# Nanobody substitutions against a TetR-family regulator

The target is a bacterial protein annotated as "Transcriptional regulator TetR C-terminal Firmicutes type domain-containing protein".

Target sequence: MIEQFRNQELAQLHSRMNYDDILKFFAGMIEFMIREKILKKGNPELMAAQLALPVTAWINLCDREPSREEEAMGLIEKHVKQFFEIYKR

Starting nanobody, numbered sequentially along the chain: QVQLQESGGGTVQPGGSLKLSCSAAPETTSGLFQMGWFRQAPGQEREFVAGILWLVNVAYYADSVKGRFTISRDNAMNAVYLQMNSVKAEDTAVYYCAASSGYKPSRSESYFAYWGQGTQVTVSS

In silico complex, binder last:
Amino acid sequence: MIEQFRNQELAQLHSRMNYDDILKFFAGMIEFMIREKILKKGNPELMAAQLALPVTAWINLCDREPSREEEAMGLIEKHVKQFFEIYKR
Amino acid sequence: QVQLQESGGGTVQPGGSLKLSCSAAPETTSGLFQMGWFRQAPGQEREFVAGILWLVNVAYYADSVKGRFTISRDNAMNAVYLQMNSVKAEDTAVYYCAASSGYKPSRSESYFAYWGQGTQVTVSS
């Protein structure tokens, strides 16, 4: 069951990896979940972009405007939950 | 270095239930990518039972246990559990907790670098 996303671990991953590595990582994870019939069939690279790019944008917002960190983390959490709600099989 | 410790093994009747626990030291869990349970019956190769992708909290199972076993994690306790329901004689084995910090999800034991010592589960009348 896909219930929770670890915002702290996601932020740490984004800070340590470049853009291409982040997309490749999530595409591999999504491809695995599609094979395991956890997620609906789809294009893993596009699904990875749909998941990861908004998160990257909100992490960058925190870097530019630290006073908005709580807002950005809340949006990340809601976004990730909605992504898995939409794509769960 | 990740240190894993299993508990909860024992004897259970067919059709019964048992819950296994696996804890990791708090300072070692920040790098984990997936955790899982494997089992080995006498004279058999070690086989995958259940796994969980740590980052997204997604569970996956071997066909032989799907619908009977549930893997879960406790966000606060750095622990992973295996709830075993409707157990059968074929579930008798030593159960091992395993973990990986690698970024590739897999059912293969070769992708799990860290292992506990194992806990015996015996299903008998």

All structures and binding changes here are computed predictions, not laboratory measurements.

## 1. F33Y+W54I

Predicted binding strength for F33Y+W54I is higher than for the starting design. In CDR1, Y33 keeps the phenylalanine's contact with target F25, adds target L13 and hydrogen-bonds to target R16. CDR2 position 54 stays peripheral, grazing target R6 instead of E9. The added hydroxyl is a plausible source of the gain, though neither substitution is tested alone. This variant becomes the current lead.

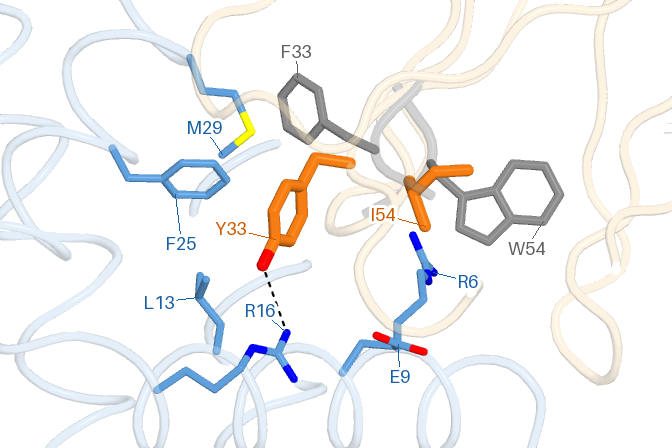
F33Y+W54I near target R6, E9, L13, R16 and F25, with old side chains gray, new ones orange and target residues blue. Dashes in these pictures mark polar contacts in a single prediction; the description keeps to bonds found in a majority of the models.

## 2. L55Y+P105S

Carrying L55Y+P105S, the binder is predicted to bind worse than the current lead. In CDR2, Y55 trades target L10 for L13 and hydrogen-bonds to target R16, while binder Y33 loses L13, so the two tyrosines may compete for space. In CDR3, S105 keeps target F32 but loses M29. The lead is unchanged.

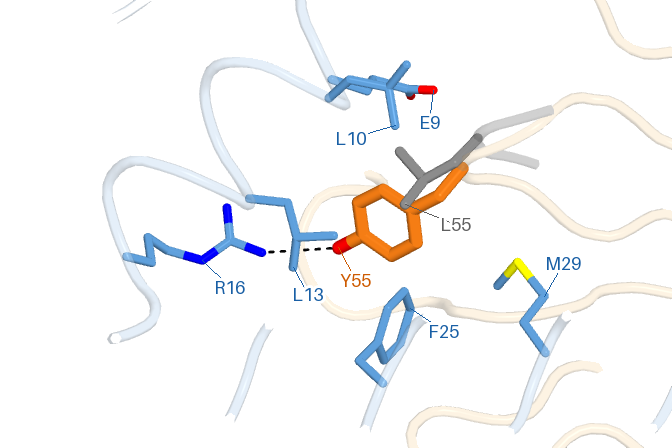
L55Y beside target E9, L10, L13, R16 and F25.

## 3. P105L+S106F

With P105L+S106F, the binder is expected to bind the target far less readily. In the lead, CDR3 P105 rests against target M29 and F32, and S106 only brushes F32. The variant cannot be placed reliably, so its contacts are unknown. Two larger neighbors may crowd this part of the loop. Both are dropped.

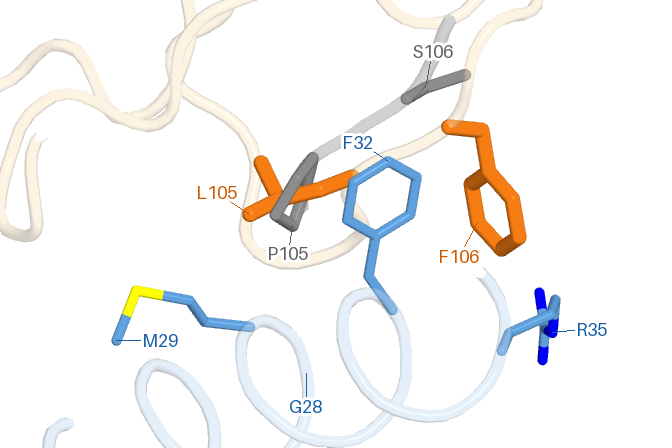
P105L+S106F with target G28, M29, F32 and R35.

## 4. G31D+P105I

G31D+P105I seems to hurt predicted binding. Like the serine before it, I105 keeps target F32 and loses M29, so a hydrophobic side chain alone does not reproduce proline's fit. In CDR1, D31 grazes target R16 as the glycine does, forming no salt bridge. Binder S30 gains a backbone hydrogen bond to R16, but the variant is not kept.

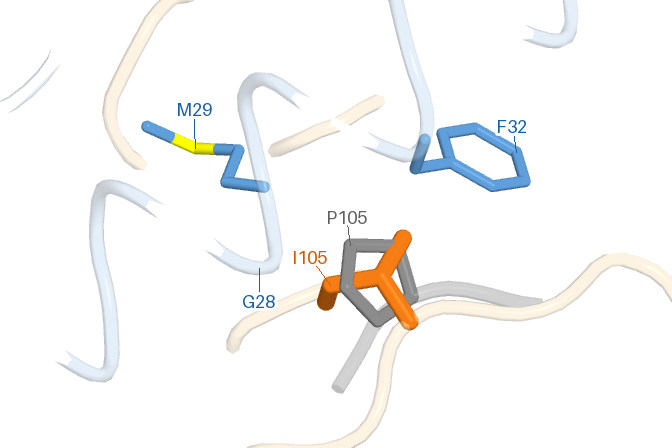
P105I next to target G28, M29 and F32.

## 5. G31S+V56I

Modelled binding strength for G31S+V56I is lower than for the current lead. In CDR2, V56 touches target M29 and F84, whereas I56 keeps M29, loses F84 and meets F5 and M33. Binder L55 also picks up target F5, and binder L53 loses M29. S31 makes no lasting contact. The longer branched side chain may sit differently on this hydrophobic patch. The lead stands.

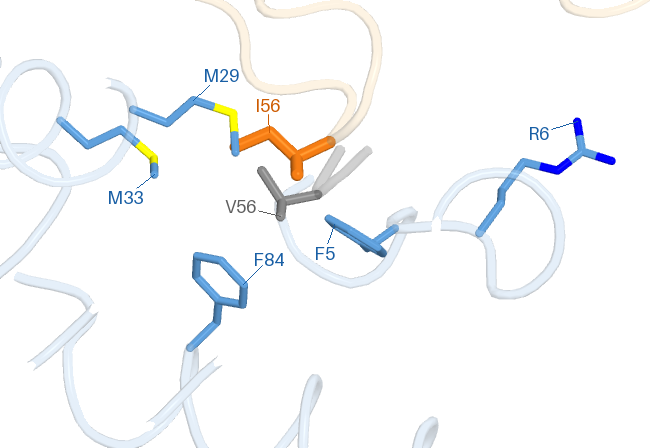
V56I among target F5, M29, M33 and F84.

## 6. G31W+V56D

Carrying G31W+V56D, the binder is expected to bind much worse than the current lead, and no dependable complex emerges. D56 would put a charge where valine meets the nonpolar target M29 and F84, which is probably costly. W31 also adds considerable bulk to a glycine position near target R16. Neither is retained.

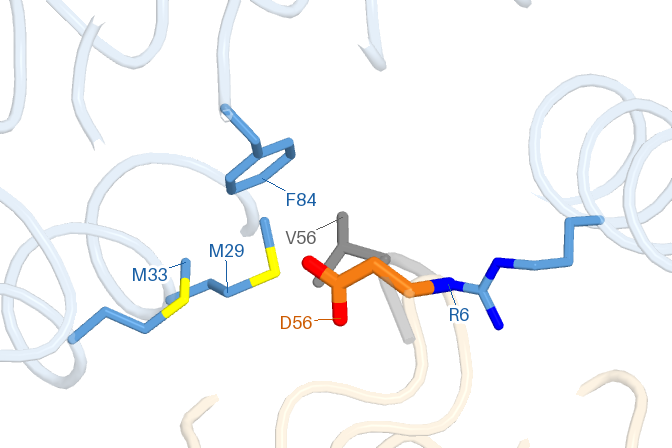
V56D with target R6, M29, M33 and F84.

## 7. Y33T+R107S

Y33T+R107S leaves the binder much less ready to bind in the model. T33 still touches target F25 but loses L13 and the hydrogen bond to R16. In CDR3, S107 gives up arginine's salt bridge with target E36. Binder N57 gains a hydrogen bond to target E3, while binder L55 loses target L10. Both new side chains are probably too short to replace the old contacts, and both are discarded.

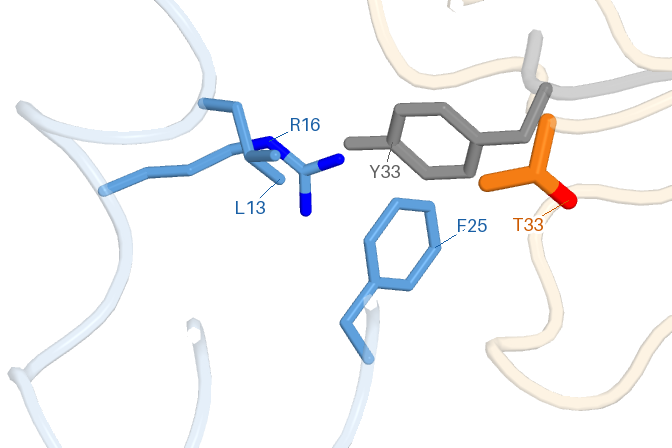
Y33T facing target L13, R16 and F25.

## 8. N57D+A59P

N57D+A59P looks roughly binding-neutral in the prediction. In CDR2, N57 has no stable target contact and D57 only grazes target M1. P59 brushes target I38, as alanine does. Such marginal contacts may explain the tolerance. The lead stays as it is.

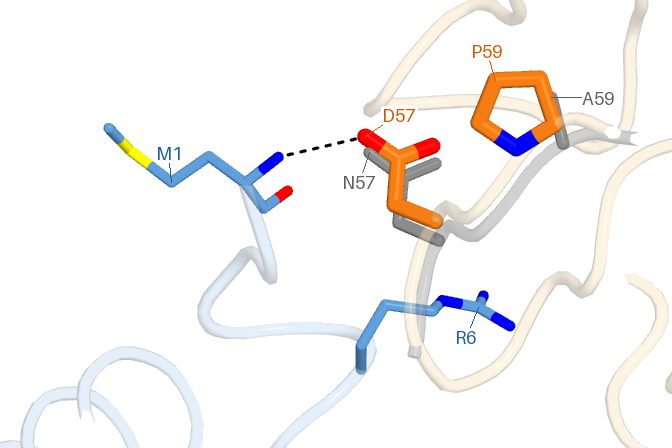
N57D+A59P near target M1 and R6.

## 9. N57Y+S106M

Predicted binding strength for N57Y+S106M is far below that of the current lead, and the model finds no trustworthy placement. Binder N57 and S106 contribute little direct contact, so lost interactions do not explain this. Added bulk might, since both larger residues tried at 106, beside target F32, appear in much weaker variants. The pair is rejected.

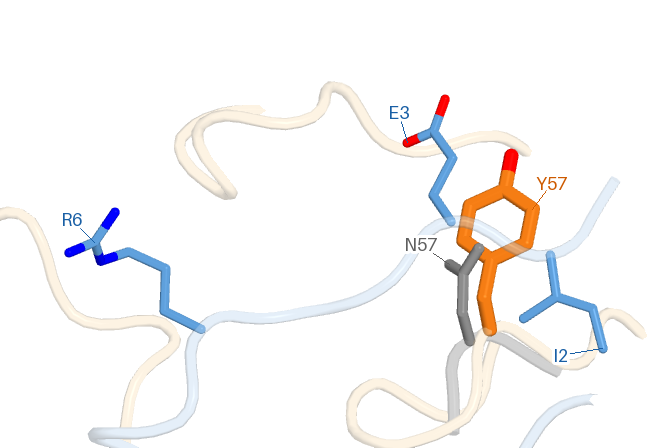
N57Y with target I2, E3 and R6.

## 10. G31V+Y60M

Carrying G31V+Y60M, the binder is modelled as binding much worse than the current lead. V31 now contacts target Q12, and M60 in CDR2 still meets target F32. Binder L55 gains target F5, and framework N75 gains a backbone hydrogen bond to target R6. These contacts do not account for the drop, although methionine may substitute poorly for an aromatic ring against F32. The lead is unchanged.

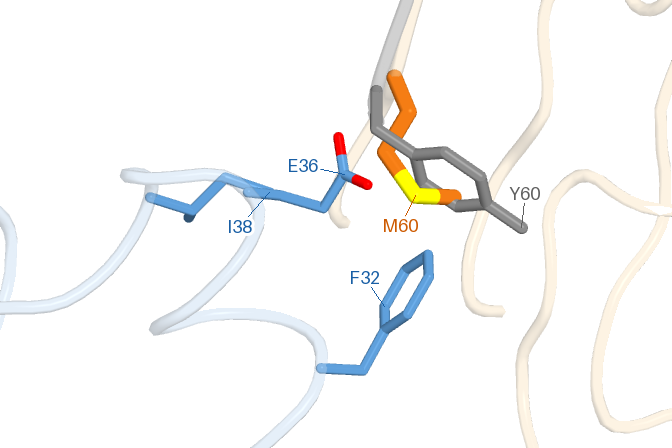
Y60M beside target F32, E36 and I38.

## 11. A59W+Y60H

With A59W+Y60H, the binder is predicted to engage the target far less readily, and its position becomes uncertain. W59 puts a large ring where alanine just reaches target I38. H60 offers target F32 a smaller, more polar ring than tyrosine. Either could disturb this end of CDR2, and neither is kept.

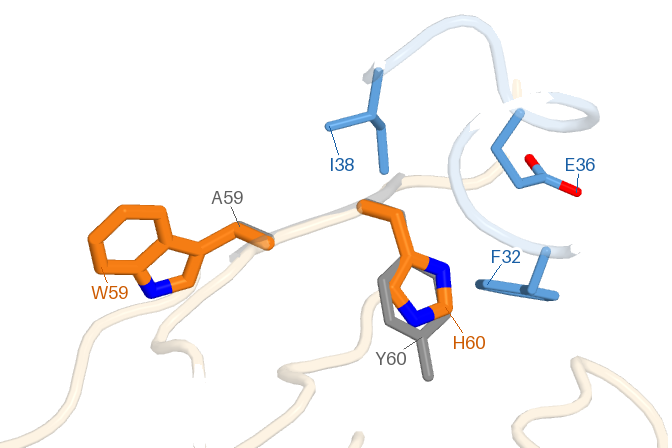
A59W+Y60H with target F32, E36 and I38.

## 12. Y60Q+R107H

Y60Q+R107H seems to hurt predicted binding severely, leaving no reliable complex to inspect. Q60 removes the aromatic partner of target F32. H107 is shorter than arginine and mostly uncharged at neutral pH, so it is unlikely to sustain the salt bridge with target E36. The lead stands.

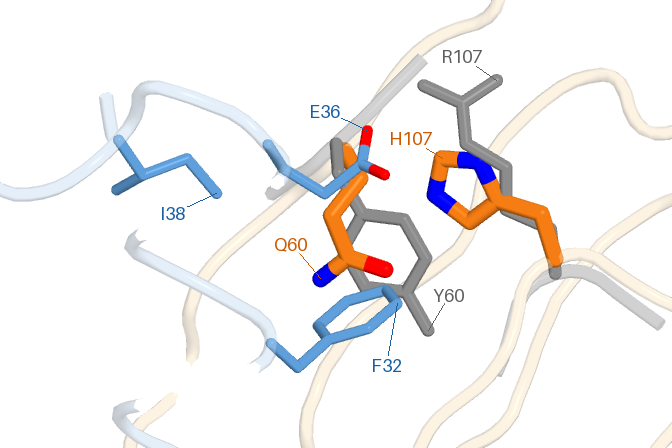
Y60Q+R107H with target F32, E36 and I38.

## 13. V56F+P105G

Computed binding strength for V56F+P105G is higher than for the current lead. F56 keeps target M29 and F84 and extends to F26, L51 and V80, apparently filling a hydrophobic pocket that valine only partly reaches. G105 gives up proline's packing against target M29 and F32 but makes a backbone hydrogen bond to target R35.

The surroundings adjust too. Binder Y33 loses target L13 and hydrogen-bonds to the backbone of target F25 and M29. Binder S30 gains target E9, and binder L55 loses target F25. The credit cannot be divided between the substitutions, and both enter the new lead.

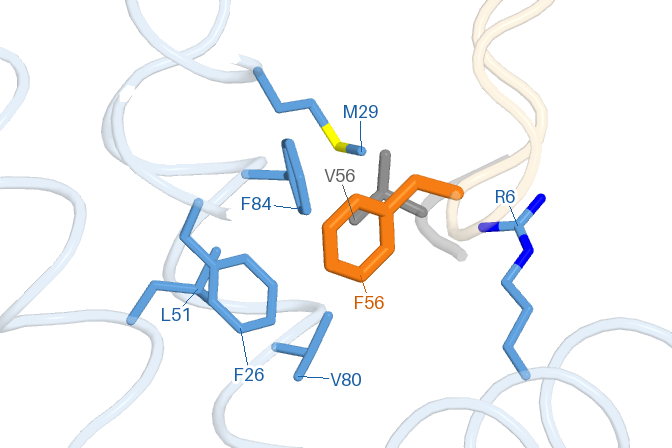
V56F among target F26, M29, L51, V80 and F84.

## 14. G102R+S108N

Carrying G102R+S108N, the binder is predicted to bind better than the current lead. Neither CDR3 position holds a target contact before or after, so the contacts offer no explanation. An effect on loop shape or overall charge is possible. Both substitutions are carried forward.

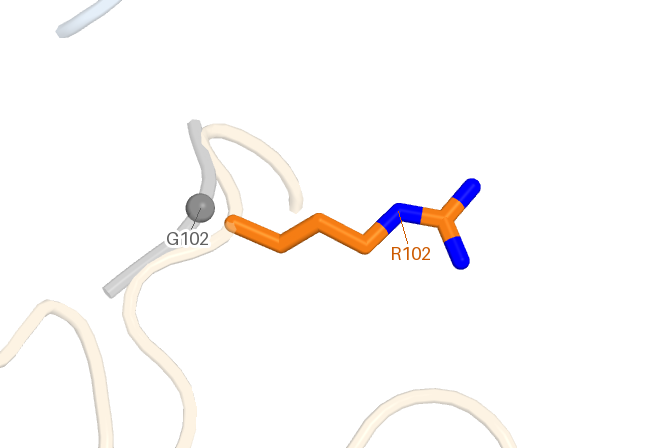
G102R, with no target residue close enough to draw.

## 15. T28R+Y111D

With T28R+Y111D, the binder is expected to bind far less readily. Neither position 28 in CDR1 nor 111 in CDR3 has a lasting target contact in either design. However, binder Y33 loses its packing against target M29 and its hydrogen bonds to the target backbone, while binder V58 gains target F84. The effect is presumably indirect, perhaps through loop support. The pair is dropped.

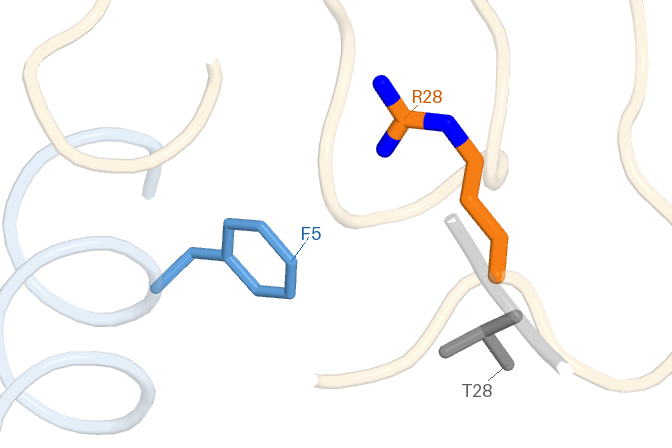
T28R near target F5.

## 16. Y33F+Y60Q

Y33F+Y60Q appears very damaging to predicted binding, and the variant has no dependable placement. F33 lacks the hydroxyl that bonds to the backbone of target F25 and M29, and Q60 again removes the ring beside target F32. Since Y60Q also appears in another much weaker variant, the hydroxyl's share is unclear. The lead keeps both tyrosines.

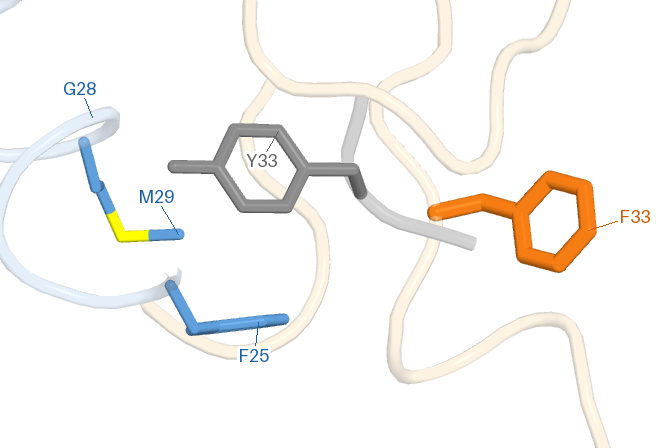
Y33F, laid onto the earlier design's pose, with target F25, G28 and M29.

## 17. F56T+R107K

Predicted binding strength for F56T+R107K is far lower than for the current lead. F56 contacts target F5, F26, M29, L51, V80 and F84, of which T56 keeps only F5. Binder N57 loses its hydrogen bond to the target Q4 backbone, and framework M77 loses target R6. K107 preserves the salt bridge with target E36, making the emptied pocket the likelier cause. Neither substitution is kept.

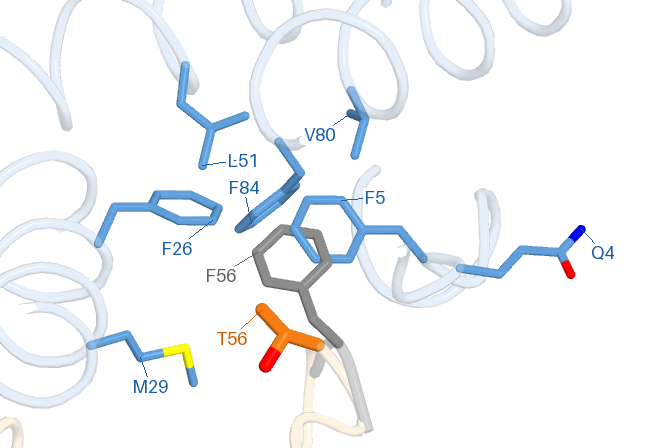
F56T with target F5, F26, M29, L51, V80 and F84.

## 18. Y33R+L55P

Carrying Y33R+L55P, the binder is computed to bind much worse than the current lead. R33 touches target F25 but loses M29 and the hydrogen bonds to the target backbone. P55 keeps target E9 and exchanges L10 and F26 for F25. Binder M77, Y103 and G105 also lose their links to target R6, K24 and R35, respectively, suggesting a broadly loosened interface. The lead is unchanged.

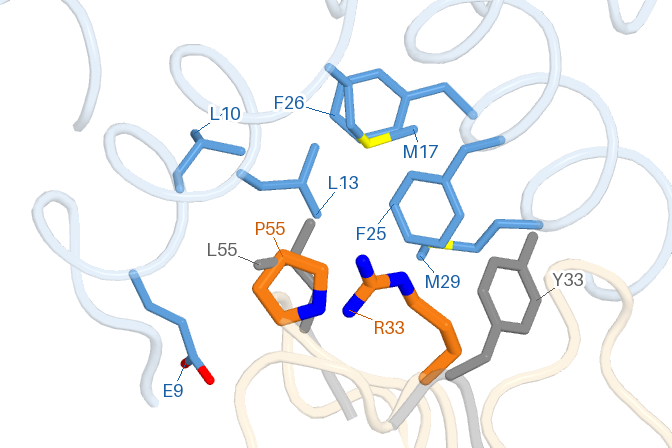
Y33R+L55P among target E9, L10, F25, F26 and M29.

## 19. N57S+Y103R

With N57S+Y103R, the binder is predicted to bind about as readily as before. S57 preserves the hydrogen bond to the target Q4 backbone. In CDR3, R103 loses target K24 but keeps M17 and F25, probably using its long aliphatic stem. Binder F56 gains target I2, while binder L53 loses target M29 and binder Y33 loses its hydrogen bonds to the target backbone. Those bonds may therefore be dispensable in some contexts. The lead stays.

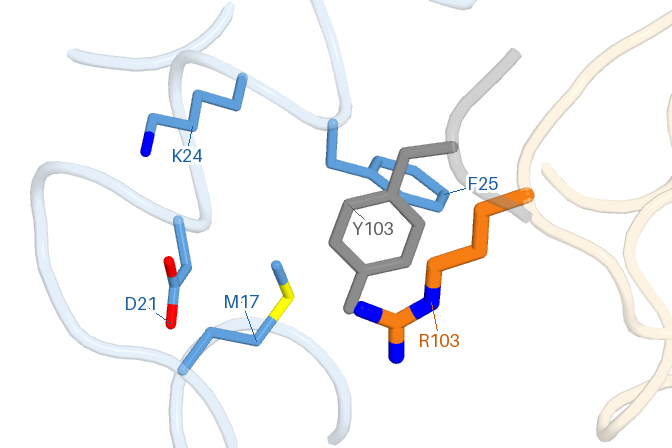
Y103R beside target M17, D21, K24 and F25.

## What the predictions favor

The best design is variant 14, carrying F33Y+W54I+V56F+G102R+P105G+S108N. It is predicted to bind far better than the starting nanobody, with a confidently modelled interface.

Final sequence: QVQLQESGGGTVQPGGSLKLSCSAAPETTSGLYQMGWFRQAPGQEREFVAGILILFNVAYYADSVKGRFTISRDNAMNAVYLQMNSVKAEDTAVYYCAASSRYKGSRNESYFAYWGQGTQVTVSS

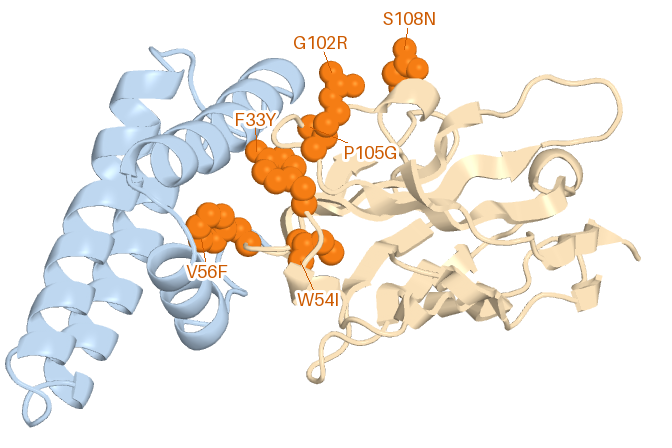
The final complex, with the target pale blue, the binder pale orange and side chains that differ from the start as orange spheres.

Because substitutions come in pairs, preferences at single positions are inferences. The predictions favor a hydrophobic CDR2 centered on a large aromatic residue, F56, in the pocket lined by target F26, M29, L51, V80 and F84. Binder L53, L55 and V58 extend this nonpolar surface. They also favor tyrosine at binder 33, against target F25 and M29, and at binder 60, against target F32.

Around that core, the favored design has glycine at 105, bonding through its backbone to target R35, and a long positive side chain at 107 for target E36. Framework R73 adds a salt bridge with target E9. Binder 57 accepts small polar residues, and 103 tolerates arginine in place of tyrosine.

The predictions argue against small polar or charged residues at binder 56, replacing Y33, Y60, L55 or G31, shortening R107, and adding bulk at 105 or 106. Positions without target contacts also need care, since substitutions there can move predicted binding in either direction.